Designing a minibinder for a family 5 glycosyl hydrolase

The target is a glycosyl hydrolase family 5 protein from unclassified Alphaproteobacteria, possibly a single domain of it: MVTNGVTLQGLDKQTARVFIIDAAIGQSIEFGNLKIIVRHCEKAPLADRQESMAFLTITEEKSKGSPENLFAGWMFASSPALSALDHPIYDVWVKECKTIKSP

The starting binder is: PSGADRRRQRQLRFDQALERMMLSVHARLVAKLAADPGDELVRLEIKELEKAIRKNRRMIKPLQ

Modelled complex:
Amino acid sequence: MVTNGVTLQGLDKQTARVFIIDAAIGQSIEFGNLKIIVRHCEKAPLADRQESMAFLTITEEKSKGSPENLFAGWMFASSPALSALDHPIYDVWVKECKTIKSP
Amino acid sequence: PSGADRRRQRQLRFDQALERMMLSVHARLVAKLAADPGDELVRLEIKELEKAIRKNRRMIKPLQ
């Protein structure tokens, strides 16, 4: 099922703080100096649990120069080993694709 | 079957179901791109999904 919303989890490794981020598909999300857009989100029952898969892009704002593309790919809520952001300060994961009321 | 065998079979069933989900999404994206061949976002979604499918298949193979 294609969904219109998503829940992400962010970790700031410097402070060890965890953030839960809820957004609409296509919404620009700011997390630290990262700009995140989830462009496609689907959920389905797989065996004994739900799986969510989402396509997202992550860019890093720099104080100088152009924004840097850090990630463009699919993340899987129950299969995080398949794809992950590799960043020294931040981790970002997909927790769930969800249906939300019109934002 | 042992406890380790049951855990391996549950993981295999999940990974096989995940492959079916990914292949279903892939087929829909390919159809979407065929209807609009200039859609660069959909093209990237397909390319990256194919990478994820290949990676998931490698994880299934070692579990035998």

Every structure and binding effect described here is a computational prediction, not a measurement.

What happens when the starting binder receives M21W+E45Y, one replacement in each helix?

Result: The mutant comes out ahead in the prediction. In helix 1, Trp21 keeps methionine's contacts with the target's Glu42, Lys43, Ala44, Leu46, Glu51 and Met53, and adds Ser52. In helix 2, Tyr45 gives up glutamate's hydrogen bond to target His40 but lies against His40 and Arg39, retaining the contacts with Phe55 and Trp74 and the backbone hydrogen bond to Trp74. Broad rings plausibly cover these strands better, though either replacement could be responsible. This mutant becomes the reference, on which further replacements are made.

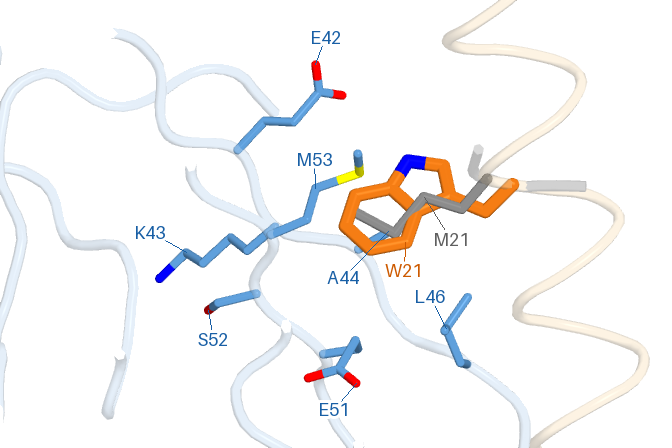
M21W beside target Glu42, Leu46, Ser52 and Met53, with the old side chain gray, the new one orange and target residues blue. In every panel, a dashed line is a polar contact in that particular model; a bond that most other predictions lack is treated as absent in the text.

How does F14Y+W21R, both in helix 1, compare with this reference?

Result: It is predicted to diminish binding sharply. The binder's Tyr14 stays against target Leu46, Arg49 and Ser78 and forms a hydrogen bond to Glu51. Arg21 makes a salt bridge with target Glu42, but otherwise touches only Ala44. The new polar links apparently cannot repay the loss of tryptophan's wide footprint.

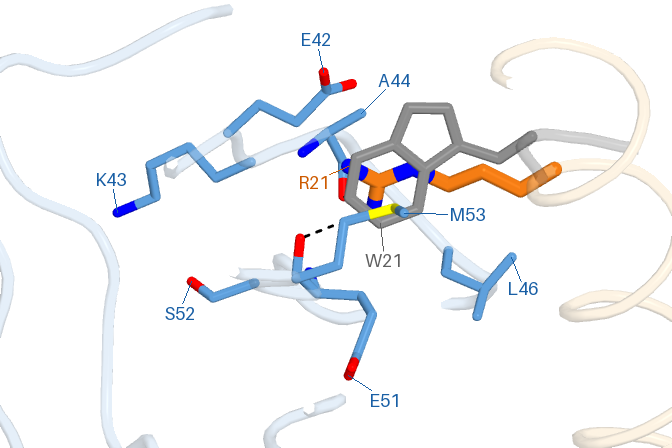
W21R with target Glu42, Ala44, Leu46 and Met53.

What about L18Y+E48F, which puts a new ring on each helix?

Result: This mutant falls far behind in the prediction. Tyr18 keeps leucine's contacts with target Leu46 and Phe76 and adds Glu51. Phe48 keeps glutamate's contacts with target Phe55 and Gly73 and adds Ala72, while the binder's Leu44 leaves Phe55. Crowding or a poorly accommodated hydroxyl might matter, but the contacts do not explain so large a drop.

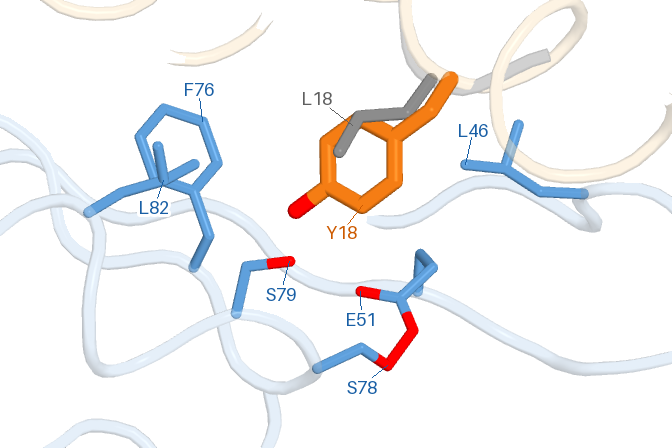
L18Y among target Leu46, Glu51, Phe76 and Leu82.

Does R28Y+L49K change the picture?

Result: The pair is predicted to diminish binding. Tyr28 loses arginine's salt bridge to target Glu42 and finds no lasting partner. Lys49 remains on target Trp74 and reaches Met53, while the binder's Trp21 loses touch with Ser52. A charge beside those nonpolar side chains may be costly, although its effect cannot be separated from that of the lost bridge.

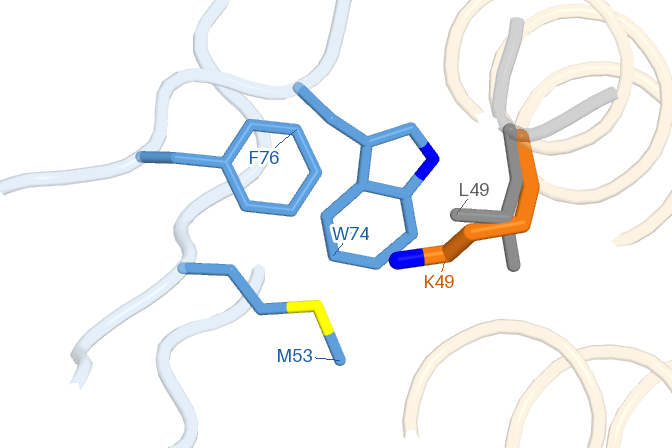
L49K near target Met53, Trp74 and Phe76.

How do the two leucines of M22L+E48L fare?

Result: They leave the mutant far behind in the prediction. Leu22 adds target Met53 to its contact with Phe76, whereas Leu48 keeps Phe55 but loses Gly73. Farther away, the binder's Phe14 parts from target Glu51 and Ser78, and its Ala17 from Leu46. Despite small gains elsewhere, this suggests that helix 1 sits less well.

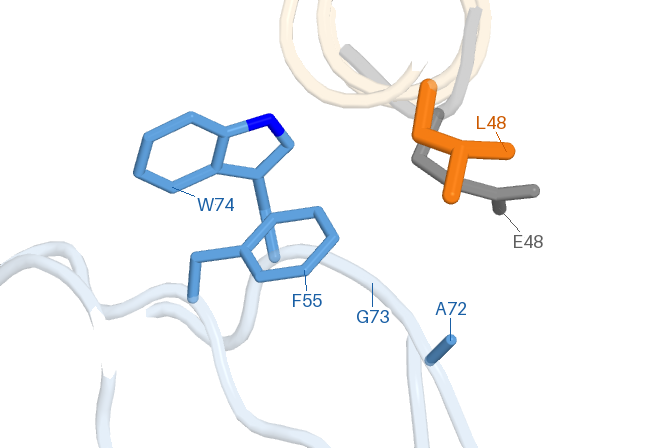
E48L next to target Phe55 and Gly73.

What follows from W21E+V25Y, a turn apart on helix 1?

Result: A large loss of binding is predicted. Glu21 touches only target Pro45, abandoning the whole surface that tryptophan covered. Tyr25 keeps valine's contact with target Met53, adds Trp74 and makes hydrogen bonds to His40 and Glu42, yet this does not rescue the mutant. An acid is probably ill suited to a partly nonpolar patch already flanked by the target's Glu42 and Glu51.

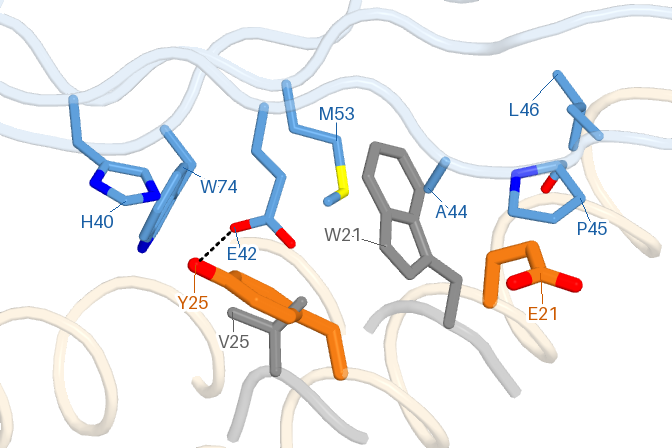
W21E+V25Y with target His40, Glu42, Pro45, Met53 and Trp74.

Where does L18I+L41Y stand?

Result: It comes out behind in the prediction. Tyr41 gains a hydrogen bond to target Arg39, where leucine had no stable contact. Ile18, however, trades target Leu46 and Phe76 for Glu51, and the binder's Ala17 and Trp21 also leave Leu46. Isoleucine branches closer to the backbone than leucine, so it may fit poorly between these nonpolar residues.

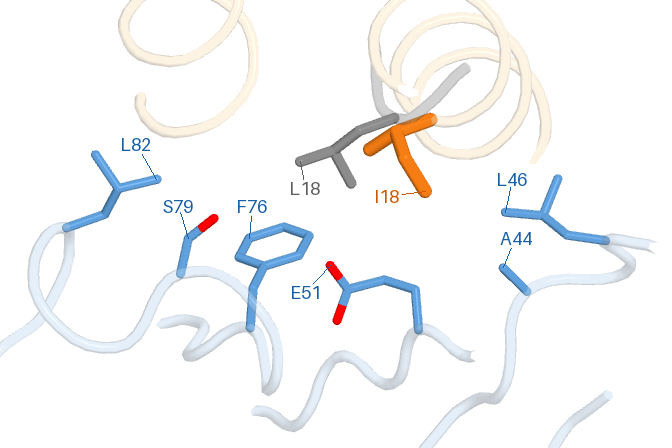
L18I near target Leu46, Glu51 and Phe76.

And if helix 1 carries L18F+R28H?

Result: Predicted binding is essentially unchanged, and the reference stays. Phe18 holds on to target Leu46 and Phe76 and extends to Glu51 and Leu82. His28 loses the salt bridge to target Glu42 and makes no regular contact. Either both replacements matter little or a gain offsets a loss. Evidently a ring can be accommodated at binder position 18.

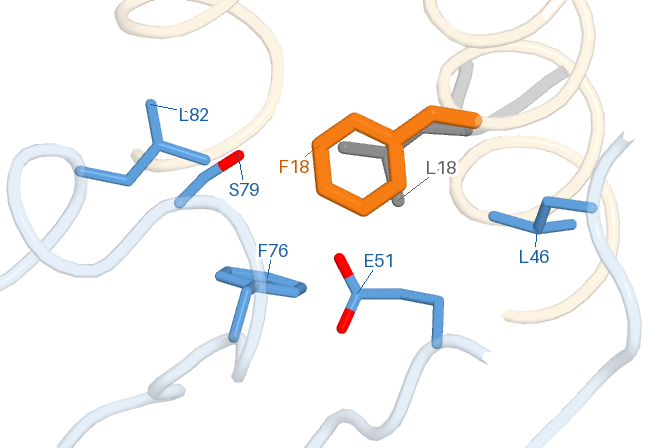
L18F among target Leu46, Glu51, Phe76 and Leu82.

What does W21R+L44V do?

Result: It is predicted to diminish binding greatly. Val44 rests on target Phe55 just as leucine did. Arg21 again pairs with target Glu42 and touches Ala44, this time also Met53, but Lys43, Leu46, Glu51 and Ser52 are out of its reach. With so little changing at binder position 44, the missing tryptophan is the likelier cause.

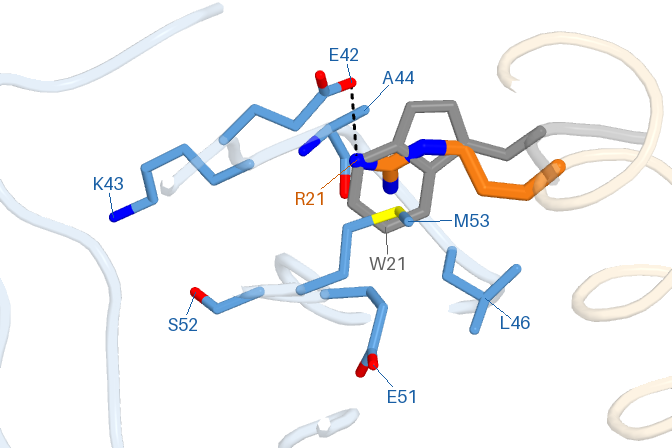
W21R beside target Glu42, Ala44, Glu51 and Met53.

How does the combination W21R+E48F perform?

Result: In the prediction it ends up far behind. Arg21 retains only target Glu42 and Ala44. Phe48 spreads over target Phe55, Ala72 and Gly73, and once more the binder's Leu44 comes off Phe55, suggesting that the ring displaces its neighbour. Both replacements have appeared in other poor mutants, so their shares are uncertain.

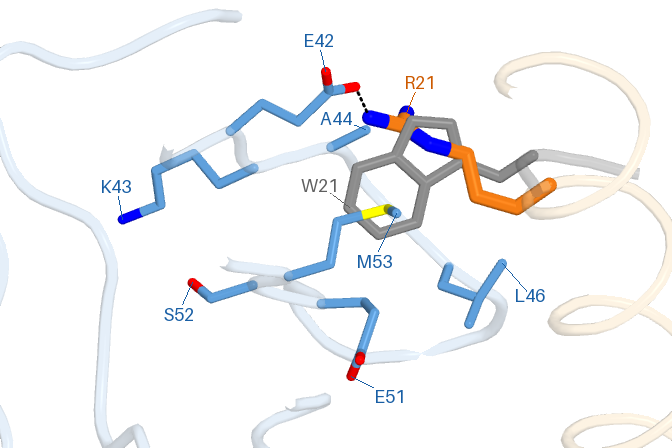
W21R with target Glu42, Lys43, Ala44 and Leu46.

What is the effect of two small polar residues, F14T+L44N?

Result: Binding is predicted to diminish steeply. The binder's Phe14 spanned target Leu46, Arg49, Glu51 and Ser78, whereas Thr14 only grazes Ala47 and Arg49. Asn44 scarcely meets target Phe55, and the binder's Ala17 loses Leu46. Threonine seems too short to bridge the target's strand and loop residues as the ring did.

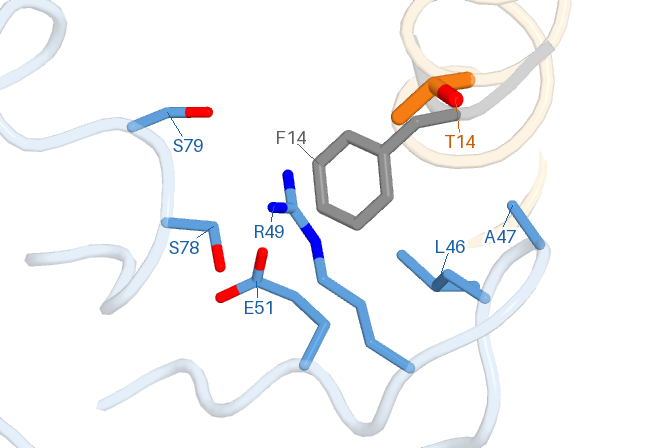
F14T near target Leu46, Ala47, Arg49, Glu51 and Ser78.

How do neighbouring replacements in helix 2, L44S+Y45M, turn out?

Result: The mutant is about level with the reference in the prediction and is not adopted. Ser44 only brushes target Phe55, though the binder's Leu41 now touches that ring. Met45 loses target Arg39 but preserves His40, Phe55 and Trp74, including the backbone hydrogen bond. Binder position 44 thus appears forgiving, and position 45 need not be aromatic.

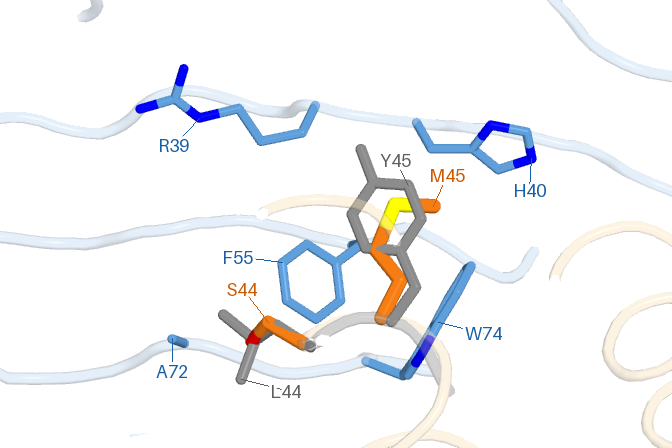
L44S+Y45M with target Arg39, His40, Phe55 and Trp74.

What comes of F14L+E48S?

Result: The prediction puts it behind the reference. Leu14 touches only target Ala47, losing all of phenylalanine's partners. Ser48 exchanges contacts with target Phe55 and Gly73 for a hydrogen bond to the backbone of Trp74. Either could contribute, but being nonpolar is not enough to reproduce the ring's contacts at binder position 14.

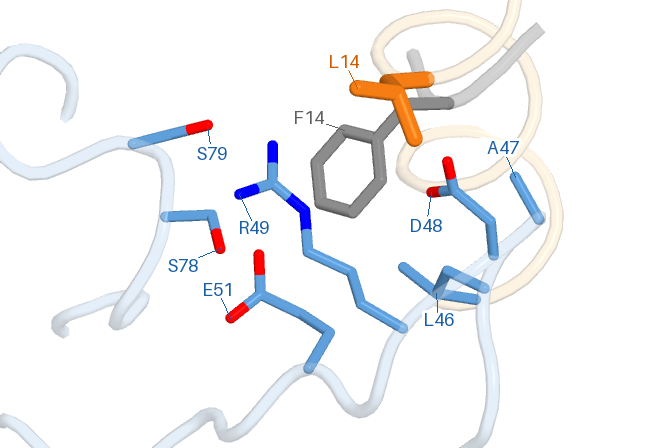
F14L beside target Leu46, Ala47, Arg49 and Glu51.

How does the binder respond to F14V+L41E?

Result: The mutant comes out far behind in the prediction. Val14 makes only glancing contact with target Ser78, and the binder's Ala17 and Leu18 both leave Leu46. Glu41 hardly reaches target Arg39 and forms no salt bridge despite the opposite charge, while the binder's Tyr45 loses Arg39. Shrinking position 14 may unsettle the adjoining turn of helix.

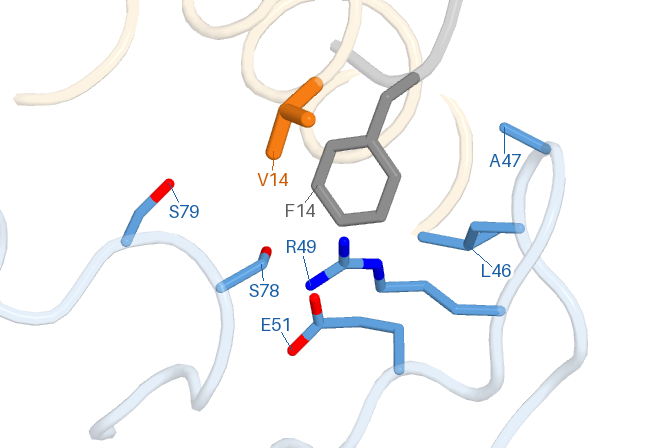
F14V near target Leu46, Arg49, Glu51 and Ser78.

What happens with F14T+Y45Q?

Result: These replacements are predicted to diminish binding. Thr14 just skims target Ala47, and the binder's Ala17 again loses Leu46. Gln45 keeps target Phe55, Trp74 and the backbone hydrogen bond, but not Arg39 or His40. New contacts, including a hydrogen bond from the binder's Trp21 to target Glu42, may explain why the drop is milder than with F14T+L44N.

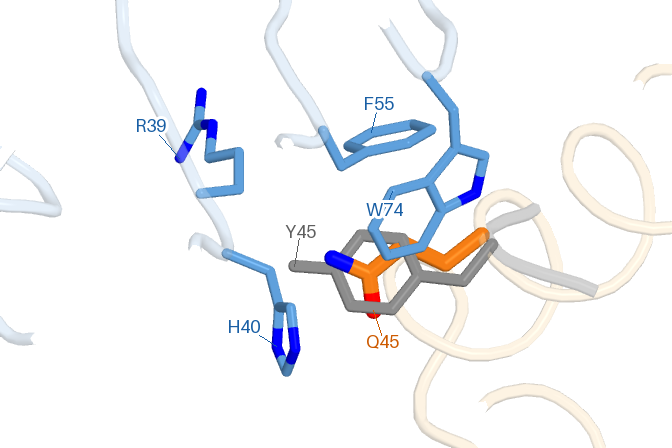
Y45Q with target Arg39, His40, Phe55 and Trp74.

What about A52N+P62A, both in helix 2?

Result: The pair is predicted to boost binding, and this mutant becomes the reference. Asn52 lies against target Phe76 as alanine did, neither proline nor alanine at binder position 62 has a lasting target contact, and the binder's Asn56 loses Leu82. The contacts do not account for the gain. Removing proline might steady the end of the helix, or asparagine might fill its space better.

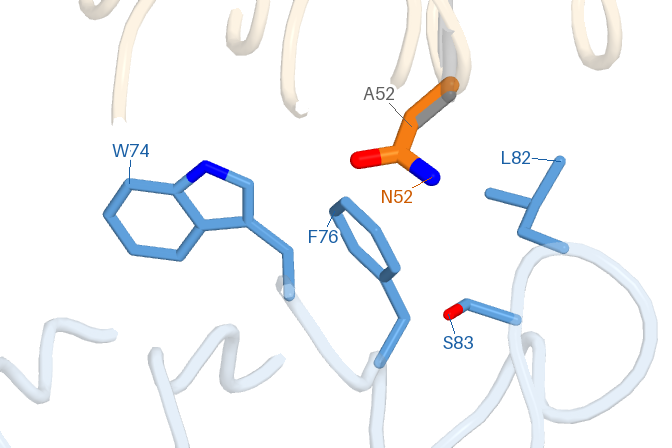
A52N near target Trp74, Phe76, Leu82 and Ser83.

How does L44V+E48R compare with the new reference?

Result: It comes out neither ahead nor behind in the prediction, so the reference is kept. Val44 stays on target Phe55. Arg48 preserves glutamate's contacts with target Phe55 and Gly73 and adds a hydrogen bond to the backbone of Ala72. Since the charge reverses with little net effect, a long, flexible chain with a polar tip may matter more here than its sign.

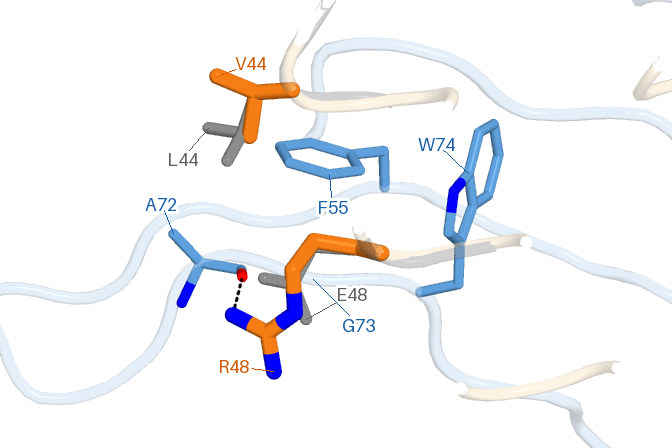
L44V+E48R beside target Phe55, Ala72 and Gly73.

The best design overall carries M21W+E45Y+A52N+P62A and comes out far ahead of the starting binder in the prediction, with a confidently modelled interface. Its sequence is: PSGADRRRQRQLRFDQALERWMLSVHARLVAKLAADPGDELVRLYIKELEKNIRKNRRMIKALQ

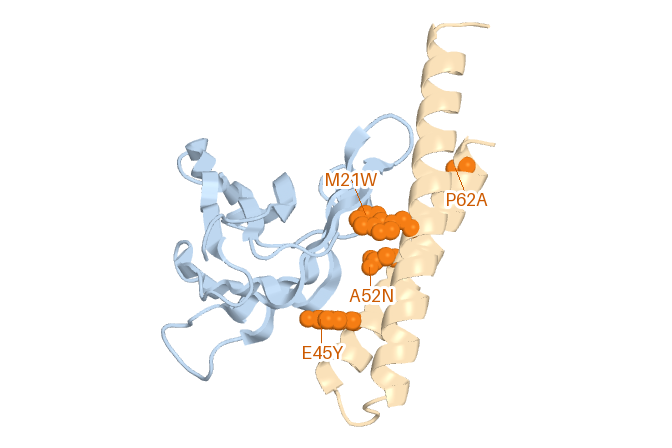
The final complex, with the target pale blue, the binder pale orange and side chains that differ from the start as orange spheres.

For this target, the predictions favor broad aromatic coverage from binder helix 1. Trp21 covers the target's strands around Glu42, Leu46 and Met53, while Phe14 spans Leu46, Arg49, Glu51 and Ser78. Every mutant with a charge at position 21 or a smaller side chain at 14 falls behind, even when it gains a hydrogen bond or salt bridge. Between them, position 18 suits leucine or phenylalanine against target Leu46 and Phe76; mutants with isoleucine or tyrosine there fare worse.

On helix 2, the predictions favor tyrosine or methionine at position 45, lying against target His40, Phe55 and Trp74, and a long polar residue such as glutamate or arginine at 48. Leu49 is best left on target Trp74, and Asn52 and Ala62 kept together. Position 44 tolerates smaller residues, and Arg28's salt bridge can be given up in at least one combination. Because replacements come in pairs, individual effects remain inferences, but the patterns to avoid are shrinking the ring at 14, putting a charge at 21 and placing leucine or phenylalanine at 48.